A binder that covers a greasy patch of protein usually covers some polar groups too, and those give up their hydrogen bonds to water when buried. That is the problem at this site on a bacterial response regulatory domain-containing protein, where valine, leucine and methionine lie among threonines, asparagines and acids, spread over helices, a strand and loops. Our binder is a nanobody of 112 residues. All structures and outcomes here come from computer prediction, and none has been tested in the lab.

The target: MDKAILCVDDEKSILDSLKGQLKRNLGHDFIIEQAEDAKEAMEVLEELMLEQDIQVVVIVSDWLMPDIKGDEFLTEVHARWPGIKKILLTGHANVDAVQRLTNNDSLYAMLQKPWQEDELINTIQSGL

The starting nanobody: EVQLVESGGGLVQAGGSLRLSCVASGITLSPFLNAWYRQPPGNERDWVATILSKQPFIADSVKGRFTVSRDNAKNTLYLQMNSLEPEDTATYYCWDGANKIWGQGTLVTVSS

Modelled complex:
């Protein structure tokens, strides 16, 4: 079964950086997919996991795609596919969202923007 | 053998301070996600604080009075509680996100 990592961020420069770093370090073993918002991310998840039999193992998602509530997206993903490790990538997180994600056991880890490549890779690999 | 053990609870007068410790044994605490909860007598368990990696997030009801920290070398999560109020009376539990386990709880009683 092929495995994938999904990156979600509304800024193309962020997605390009994530994709480049992940492909360099993990691209031999994982398909690296991307989405620009929660709606596209959900469509990609459904296509990969339900239609193509590709297991998404990690999501790296921006919380605030601007004013988009990434915590609601990650909570929904956790409800449907609880086995996916969800990593929040954020410049700022708010208390209400962290409470909701902690209560629902939805997050695996958080990284702050700007991030270090080796920290991102190590965090993802610790979840595998 | 795998467990989280809270300590540092007890009886304290209002305005006092306590520091709770949660020591993991048989496992390593998640370096990414740990939390404190509390259960007041006769009530449901309430979220108190989460530490994500190195960044603390504190419930509004205790913000400015409580702080959370983790010492990875000691495999220990801490909750520093200052300016305690009777409403803070509860059993306090720690939670580890990597292993999805809870501690047994430590009772904090704040008297008037």
């Amino acid at each position: 079964m092929d495995k994938a990592i999904l990156c979600v961020d509304d800024e193309k420069s962020i997605l390009d950086s994530l994709k480049g770093q992940l492909k360099r370090n993990l691209g031999h073993d994982f398909i690296i997919e991307q989405a620009e918002d929660a709606k596209e991310a959900m469509e990609v998840l459904e296509e990969l996991m339900l239609e193509q039999d590709i297991q998404v193992v990690v999501i790296v998602s921006d919380w605030l795609m601007p004013d988009i509530k990434g915590d609601e997206f990650l909570t929904e993903v956790h409800a449907r596919w609880p086995g996916i490790k969800k990593i929040l990538l954020t410049g700022h997180a708010n208390v209400d969202a962290v409470q909701r994600l902690t209560n629902n056991d939805s997050l695996y880890a958080m990284l702050q923007k700007p991030w270090q490549e080796d920290e991102l890779i190590n965090t993802i690999q610790s979840g595998l | 053998e795998v467990q989280l053990v809270e300590s540092g609870g007890g009886l304290v007068q209002a305005g006092g301070s306590l520091r709770l410790s949660c020591v993991a044994s048989g496992i390593t605490l998640s370096p990414f996600l740990n939390a404190w909860y509390r259960q007041p007598p006769g009530n449901e368990r309430d979220w108190v604080a989460t530490i994500l990696s190195k960044q603390p997030f504190i419930a509004d009801s205790v913000k400015g009075r409580f702080t959370v920290s983790r010492d990875n070398a000691k495999n220990t999560l801490y909750l520093q509680m200052n300016s305690l109020e009777p409403e803070d009376t509860a059993t306090y539990y720690c939670w580890d996100g990597a292993n999805k386990i809870w501690g047994q709880g430590t009772l904090v009683t704040v008297s008037s």

Residues are numbered sequentially along each chain, without an antibody numbering scheme. In each round a script swaps binder residues in the working design, the best one so far, and the variant is compared with it.

## Round 1: CDR2 and CDR3 together

What happens with Leu52 to Val, Phe57 to Leu, Trp95 to Arg and Lys100 to Arg? In CDR2, Leu52 rests on the target's Val98 and Met110, and Phe57 on Ala93 and Val98. In CDR3, Trp95 covers the target's Thr102 and Asp105, while Lys100 forms a salt bridge with Asp105.

Predicted binding is sharply reduced, and no reliable complex emerges. Lost hydrophobic surface is a plausible cause, though no single swap can be blamed.

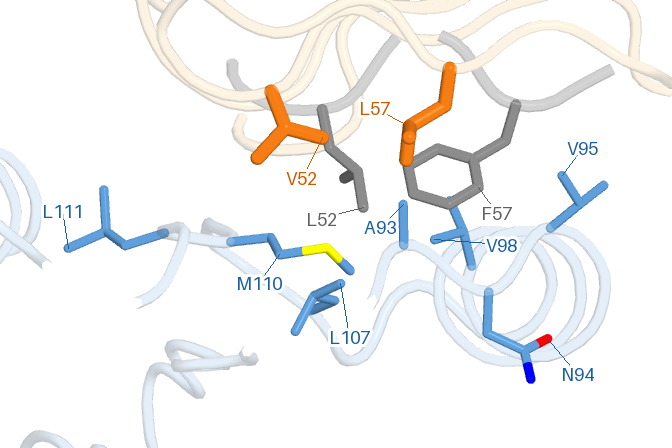
Phe57 to Leu and Leu52 to Val near the target's Ala93, Val98 and Met110, with old side chains gray, new ones orange and target residues blue. The close-ups each come from a single predicted structure, whose polar contacts are dashed; some don't hold up in repeat predictions, and the text doesn't count them.

## Round 2: A lysine and a proline

How do Leu33 to Lys and Leu52 to Pro fare? Leu33, in CDR1, touches the target's Leu107, and Leu52 lies against Val98 and Met110.

Predicted binding falls steeply, leaving the placement uncertain. Lysine brings charge to a greasy contact and proline constrains the backbone, so either could be responsible.

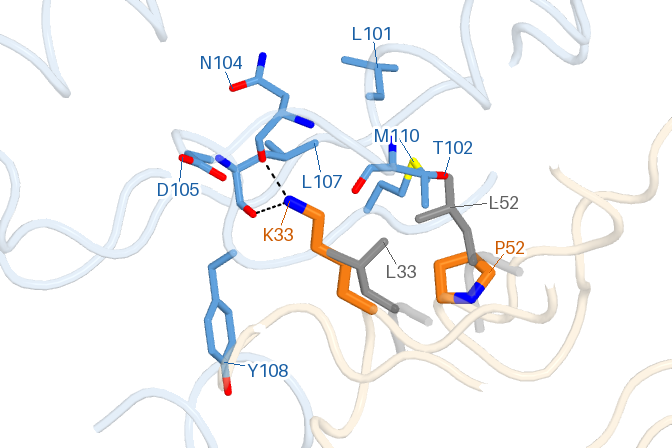
Leu33 to Lys and Leu52 to Pro beside the target's Leu107 and Met110.

## Round 3: Methionine at 57

What does Phe57 to Met do alone? The ring sits on the target's Ala93 and Val98, at the start of a helix.

This one swap greatly reduces predicted binding, and the nanobody finds no settled position. Methionine is hydrophobic too, so the patch probably needs the broad, rigid face of a ring.

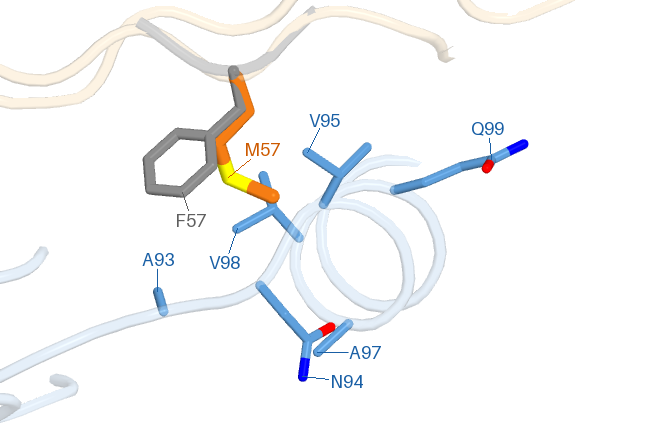
Phe57 to Met, overlaid on the earlier pose, near the target's Ala93, Val95 and Val98.

## Round 4: Phenylalanine at 33

And what about Leu33 to Phe? The leucine packs only against the target's Leu107.

Predicted binding is improved, and this becomes the working design. Phe33 keeps Leu107 and also reaches Thr102 and Met110, while the binder's framework Trp47 gains contact with Thr102. The larger side chain seems to fill space that leucine leaves open.

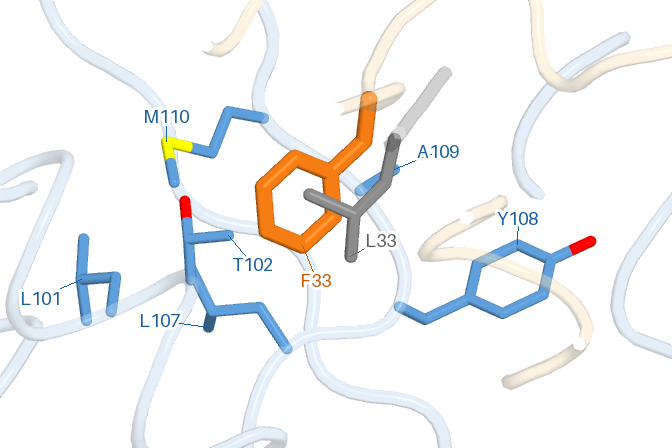
Leu33 to Phe among the target's Thr102, Leu107 and Met110.

## Round 5: Positions 33 and 55

What follows from Phe33 to Gly with Gln55 to Met? Phe33 spans the target's Thr102, Leu107 and Met110, and Gln55, in CDR2, hydrogen-bonds to Gln112.

The result is a large reduction in predicted binding, with no dependable pose. Glycine has no side chain to pack and methionine cannot replace an amide's hydrogen bond, so both may contribute.

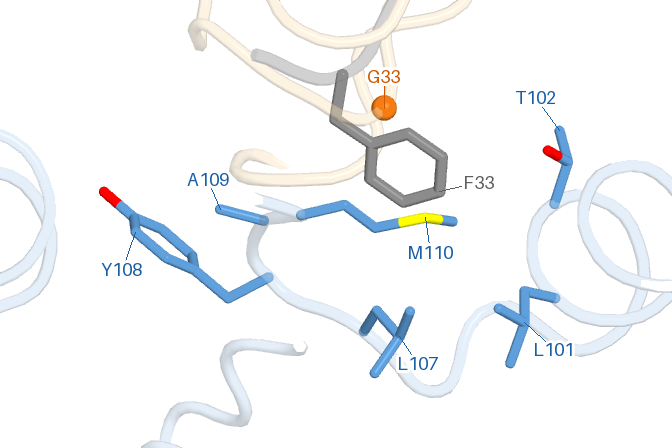
Phe33 to Gly, overlaid on the earlier pose, near the target's Thr102, Leu107 and Met110.

## Round 6: Positions 53 and 100

How does the interface take Ser53 to Gly and Lys100 to Arg? Ser53, in CDR2, grazes the target's Gln112 and Glu119. Lys100 packs and pairs with Asp105 and hydrogen-bonds to the backbone of Asp105 and Leu107.

Predicted binding is reduced. Arg100 keeps the salt bridge and hydrogen bonds but loses the packing, and Gly53 makes no lasting contact. A poorer fit or a floppier CDR2 could explain it.

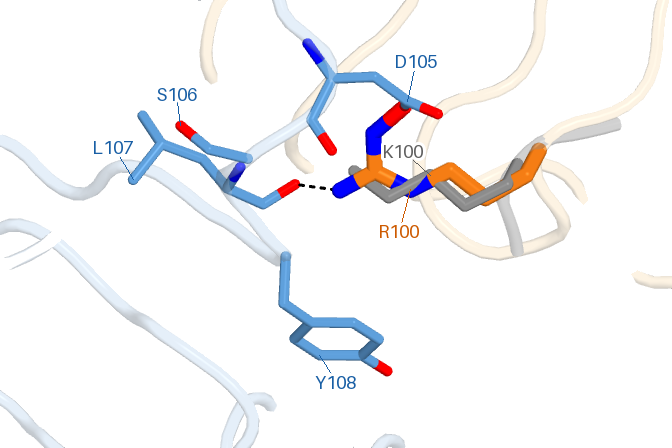
Lys100 to Arg beside the target's Asp105 and Leu107.

## Round 7: All three loops

What comes of Phe32 to Tyr, Leu52 to Ile, Phe57 to Leu and Gly97 to Glu? Phe32, in CDR1, lies on the target's Ala109, Leu111 and Thr123, Leu52 on Met110, and Phe57 on Ala93 and Val98. Gly97, in CDR3, skims Tyr108.

Predicted binding drops a long way, and the complex is poorly defined. Losing the ring at 57 is a suspect after round 3, but its effect cannot be separated here.

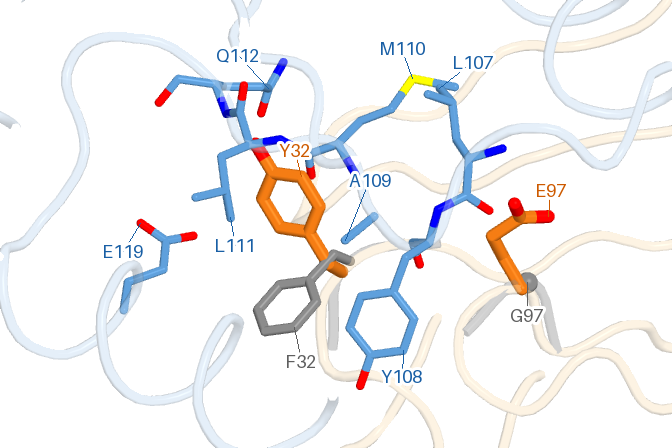
Phe32 to Tyr and Gly97 to Glu, overlaid on the earlier pose, near the target's Tyr108, Ala109 and Leu111.

## Round 8: Positions 33 and 97

How do Phe33 to Leu and Gly97 to Glu combine? The ring covers the target's Thr102, Leu107 and Met110, while the glycine only brushes Tyr108.

Predicted binding is much reduced, with no trustworthy pose. This variant is just the starting design plus Glu97, which casts suspicion on the acid. It may sit poorly near the target's Asp105 and the loop's backbone carbonyls.

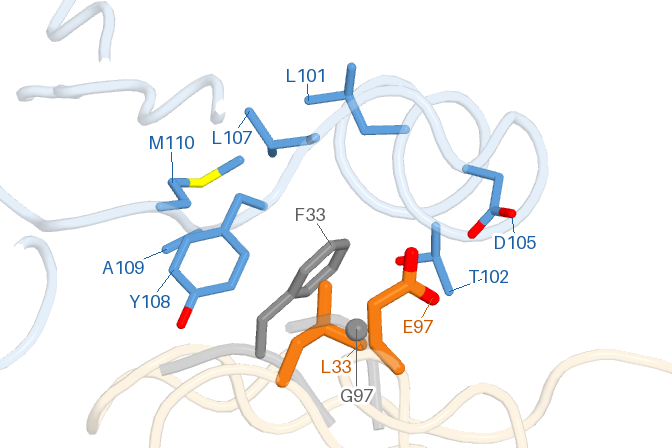
Phe33 to Leu and Gly97 to Glu near the target's Asp105, Leu107 and Tyr108.

## Round 9: Positions 55 and 98

What is the effect of Gln55 to Pro and Ala98 to Asp? Gln55 hydrogen-bonds to the target's Gln112, and Ala98, in CDR3, is in faint contact with Tyr108.

Together they reduce predicted binding severely, and no clear docking remains. Proline may distort CDR2, or aspartate may be costly to bury against an aromatic ring.

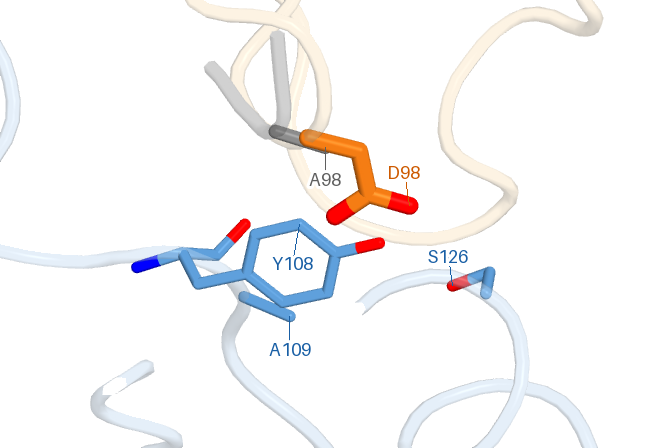
Ala98 to Asp, overlaid on the earlier pose, beside the target's Tyr108.

## Round 10: Neighbors in CDR3

Where do Gly97 to Gln and Ala98 to Pro lead? Both small residues make only glancing contact with the target's Tyr108.

The pair improves predicted binding and joins the working design. Gln97 hydrogen-bonds to the target's backbone at Asn103, Asn104 and Leu107, and Pro98 packs against Tyr108. The binder's Trp95 shifts from Thr102 to Asn103, and its framework Tyr37 loses a hydrogen bond to Asn103.

Unlike glutamate, glutamine can donate hydrogen bonds to carbonyls, and proline offers a nonpolar ring while stiffening the loop. Either or both may account for the gain.

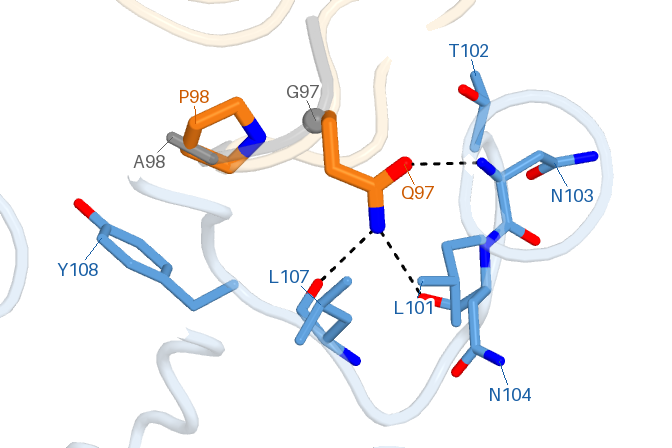
Gly97 to Gln and Ala98 to Pro near the target's Asn103, Asn104, Leu107 and Tyr108.

## Round 11: The edges of CDR1 and CDR2

What do Pro31 to Val, Asn34 to Gln, Lys54 to Arg and Gln55 to Glu bring? Of these, only Gln55 has a steady contact, its hydrogen bond to the target's Gln112.

Predicted binding improves, and all four swaps carry forward. Val31 packs on the target's Thr123, and Arg54 hydrogen-bonds to the backbone of Pro114. Gln34 stays clear, Glu55 only grazes Gln112, and the binder's Phe32 lets go of Ala109 and Thr123. The new contacts apparently outweigh the losses, though no swap can claim the credit alone.

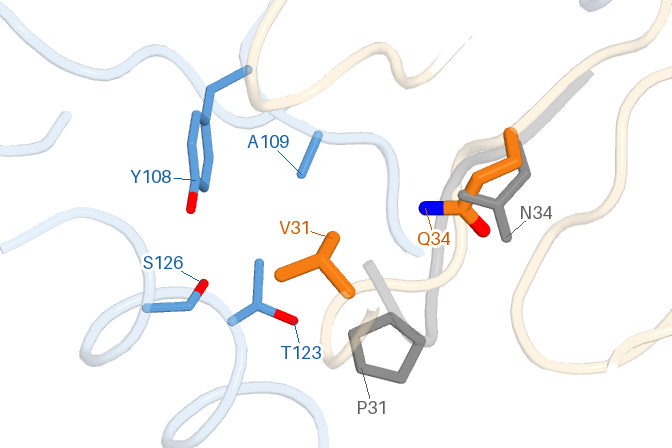
Pro31 to Val and Asn34 to Gln, with the target's Tyr108, Ala109 and Thr123.

## Round 12: Three in CDR2, one in CDR3

What about Ser53 to Arg, Phe57 to Leu, Ile58 to Val and Lys100 to Arg? Ser53 now hydrogen-bonds to the target's Glu119, Phe57 covers Ala93, Asn94, Val95 and Val98, and Ile58 brushes Val95. Lys100 rests on Asp105 and bonds to the Leu107 backbone.

A heavy reduction in predicted binding follows, without a credible pose. The missing ring at 57 is again a likely contributor.

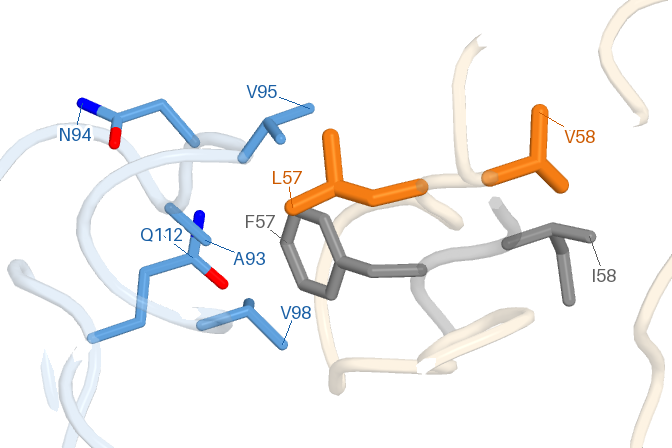
Phe57 to Leu and Ile58 to Val near the target's Ala93, Asn94, Val95 and Val98.

## Round 13: Positions 31 and 54

How do Val31 to Gln and Arg54 to Phe compare with the residues they replace? Val31 touches the target's Thr123, and Arg54 bonds to the Pro114 backbone.

Predicted binding is far weaker, and the nanobody's position becomes unclear. A nonpolar contact turns polar and a charged side chain turns greasy, so either may be mismatched.

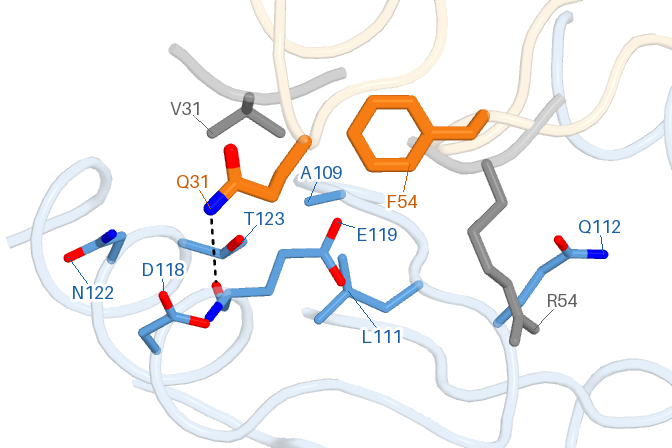
Val31 to Gln and Arg54 to Phe near the target's Gln112, Glu119 and Thr123.

## Round 14: Positions 33 and 53

What changes with Phe33 to Leu and Ser53 to Thr? Phe33 currently packs on the target's Thr102, Ala109 and Met110, and Ser53 bonds to Glu119.

These swaps reduce predicted binding. Leu33 keeps Thr102 and Met110 but misses Ala109. Thr53 retains a hydroxyl yet only skims Leu111, Gln112 and Glu119. Shorter reach and the lost hydrogen bond probably both matter.

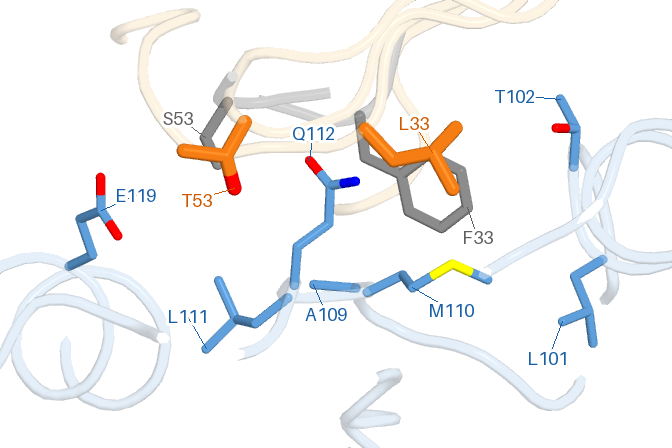
Phe33 to Leu and Ser53 to Thr near the target's Ala109, Met110 and Glu119.

## Round 15: Proline at 32

What does Phe32 to Pro do? By now this ring has no consistent contact with the target.

Predicted binding is essentially unchanged, and the working design keeps Phe32. Pro32 just brushes the target's Glu119, suggesting that little now depends on this side chain.

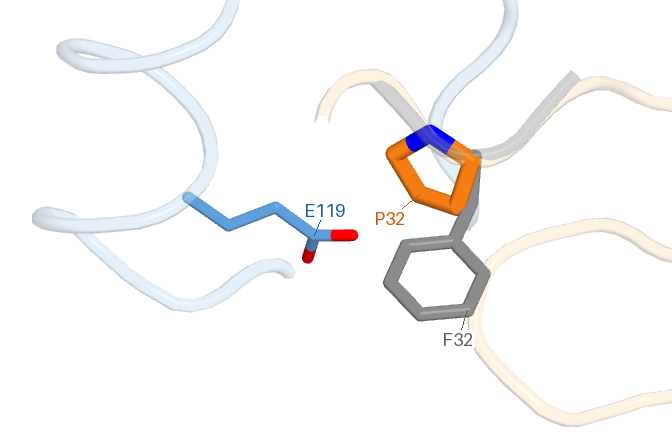
Phe32 to Pro near the target's Glu119.

## Round 16: Two in CDR1

How do Leu29 to Phe and Phe33 to Met turn out? Leu29 has no steady contact, while Phe33 lies on the target's Thr102, Ala109 and Met110.

Predicted binding is improved, and the working design takes both swaps. Met33 packs on Leu107, Ala109 and Met110, trading a partly polar neighbor for a greasy one, perhaps because its flexible chain follows the surface well. Phe29 makes no steady contact but could help indirectly by shaping the loop.

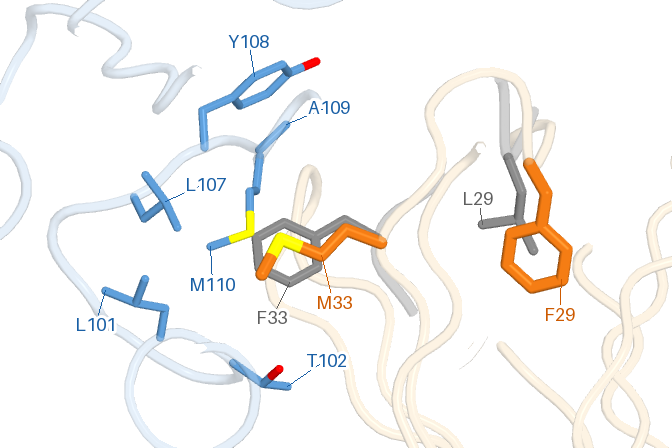
Phe33 to Met and Leu29 to Phe, with the target's Leu107, Ala109 and Met110.

## Round 17: Valine at 52

What happens with Leu52 to Val by itself? The leucine packs along the target's strand at Met110 and Gln112.

Predicted binding goes down. Val52 holds Met110 but no longer reaches Gln112. The binder's Glu55 now packs on Gln112 while Arg54 stops doing so, and Tyr37 loses its bond to the Thr102 backbone. Valine seems too short for this spot.

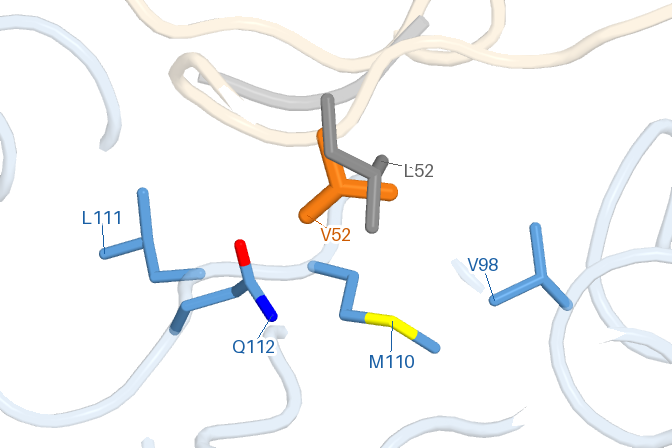
Leu52 to Val beside the target's Met110 and Gln112.

## Round 18: Asparagine at 35

What does Ala35 to Asn do at the end of CDR1? The alanine is in slight contact with the target's Thr102.

It causes a large reduction in predicted binding. Asn35 packs on Thr102, as does the binder's Met33, and Glu55 gains a hydrogen bond to Gln112. But the binder's Thr50 loses its hydrogen bond to Thr102, and Tyr37 trades its packing and backbone bond there for a bond to the side chain. The added bulk appears to disrupt a close-fitting arrangement.

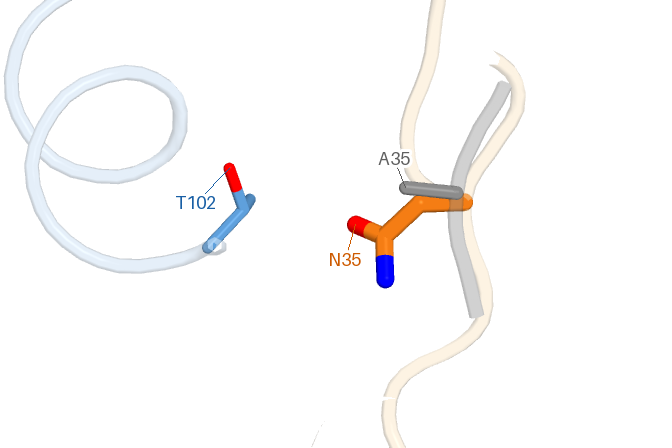
Ala35 to Asn beside the target's Thr102.

## Round 19: Two in CDR2, two in CDR3

How do Leu52 to Ile, Ile58 to Thr, Pro98 to Arg and Lys100 to Asn fare? Leu52 touches the target's Met110 and Gln112, Ile58 grazes Val95, and Pro98 lies on Tyr108. Lys100 contacts Asp105 and the Leu107 backbone.

Predicted binding is greatly reduced, with no convincing complex. Several established contacts are altered at once, so the cause stays open.

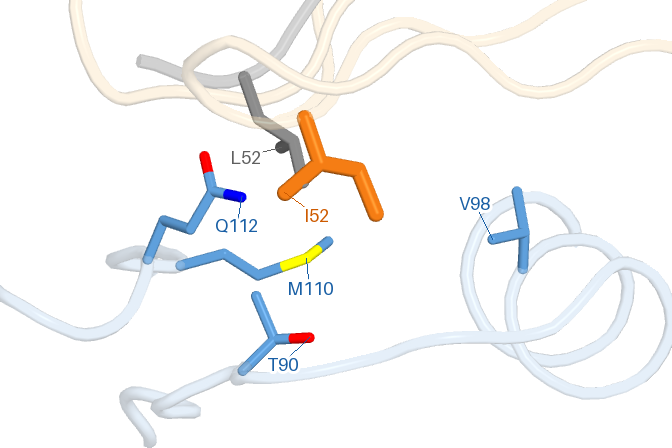
Leu52 to Ile near the target's Val98, Met110 and Gln112.

## What this target wants

The best design overall comes from round 16, with a confidently modelled interface and predicted binding much improved over the start. It carries Phe29, Val31, Met33, Gln34, Arg54, Glu55, Gln97 and Pro98.

Its sequence: EVQLVESGGGLVQAGGSLRLSCVASGITFSVFMQAWYRQPPGNERDWVATILSREPFIADSVKGRFTVSRDNAKNTLYLQMNSLEPEDTATYYCWDQPNKIWGQGTLVTVSS

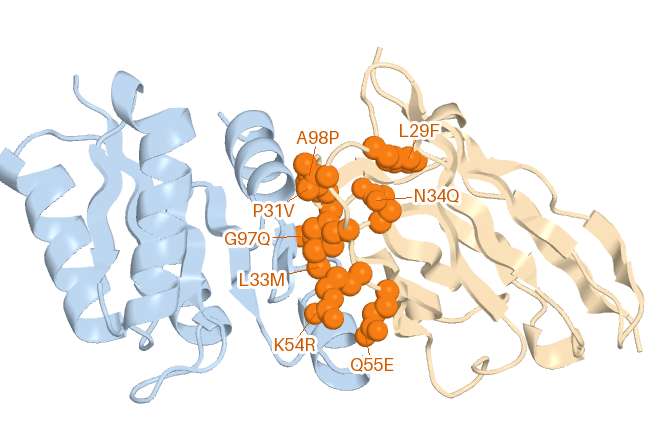
The whole final complex, with the target pale blue, the binder pale orange and side chains that differ from the start as orange spheres.

The predictions favor hydrophobic side chains of particular shapes. The binder keeps an aromatic ring at 57 over the target's Ala93 to Val98, beside framework Trp47, and leucine at 52 against Met110 and Gln112. Position 33 does best with phenylalanine or methionine reaching toward Leu107 and Met110. Around the target's Thr102, a small residue at 35 leaves room for the binder's Tyr37 and Thr50 to hydrogen-bond.

On the target's loop, the predictions favor a neutral amide at 97 bonding to backbone, together with proline at 98 against Tyr108, and Lys100 beside Asp105. At the edge, the best design uses Val31 on the target's Thr123, Ser53 bonded to Glu119 and Arg54 against Gln112, although these were only varied in groups.

The clearest things to avoid are losing the ring at 57, shortening 52 and crowding 35. Acids at 97 or 98 and arginine at 100 appear only in variants with weaker predicted binding, always alongside other swaps, so they call for caution on less direct evidence.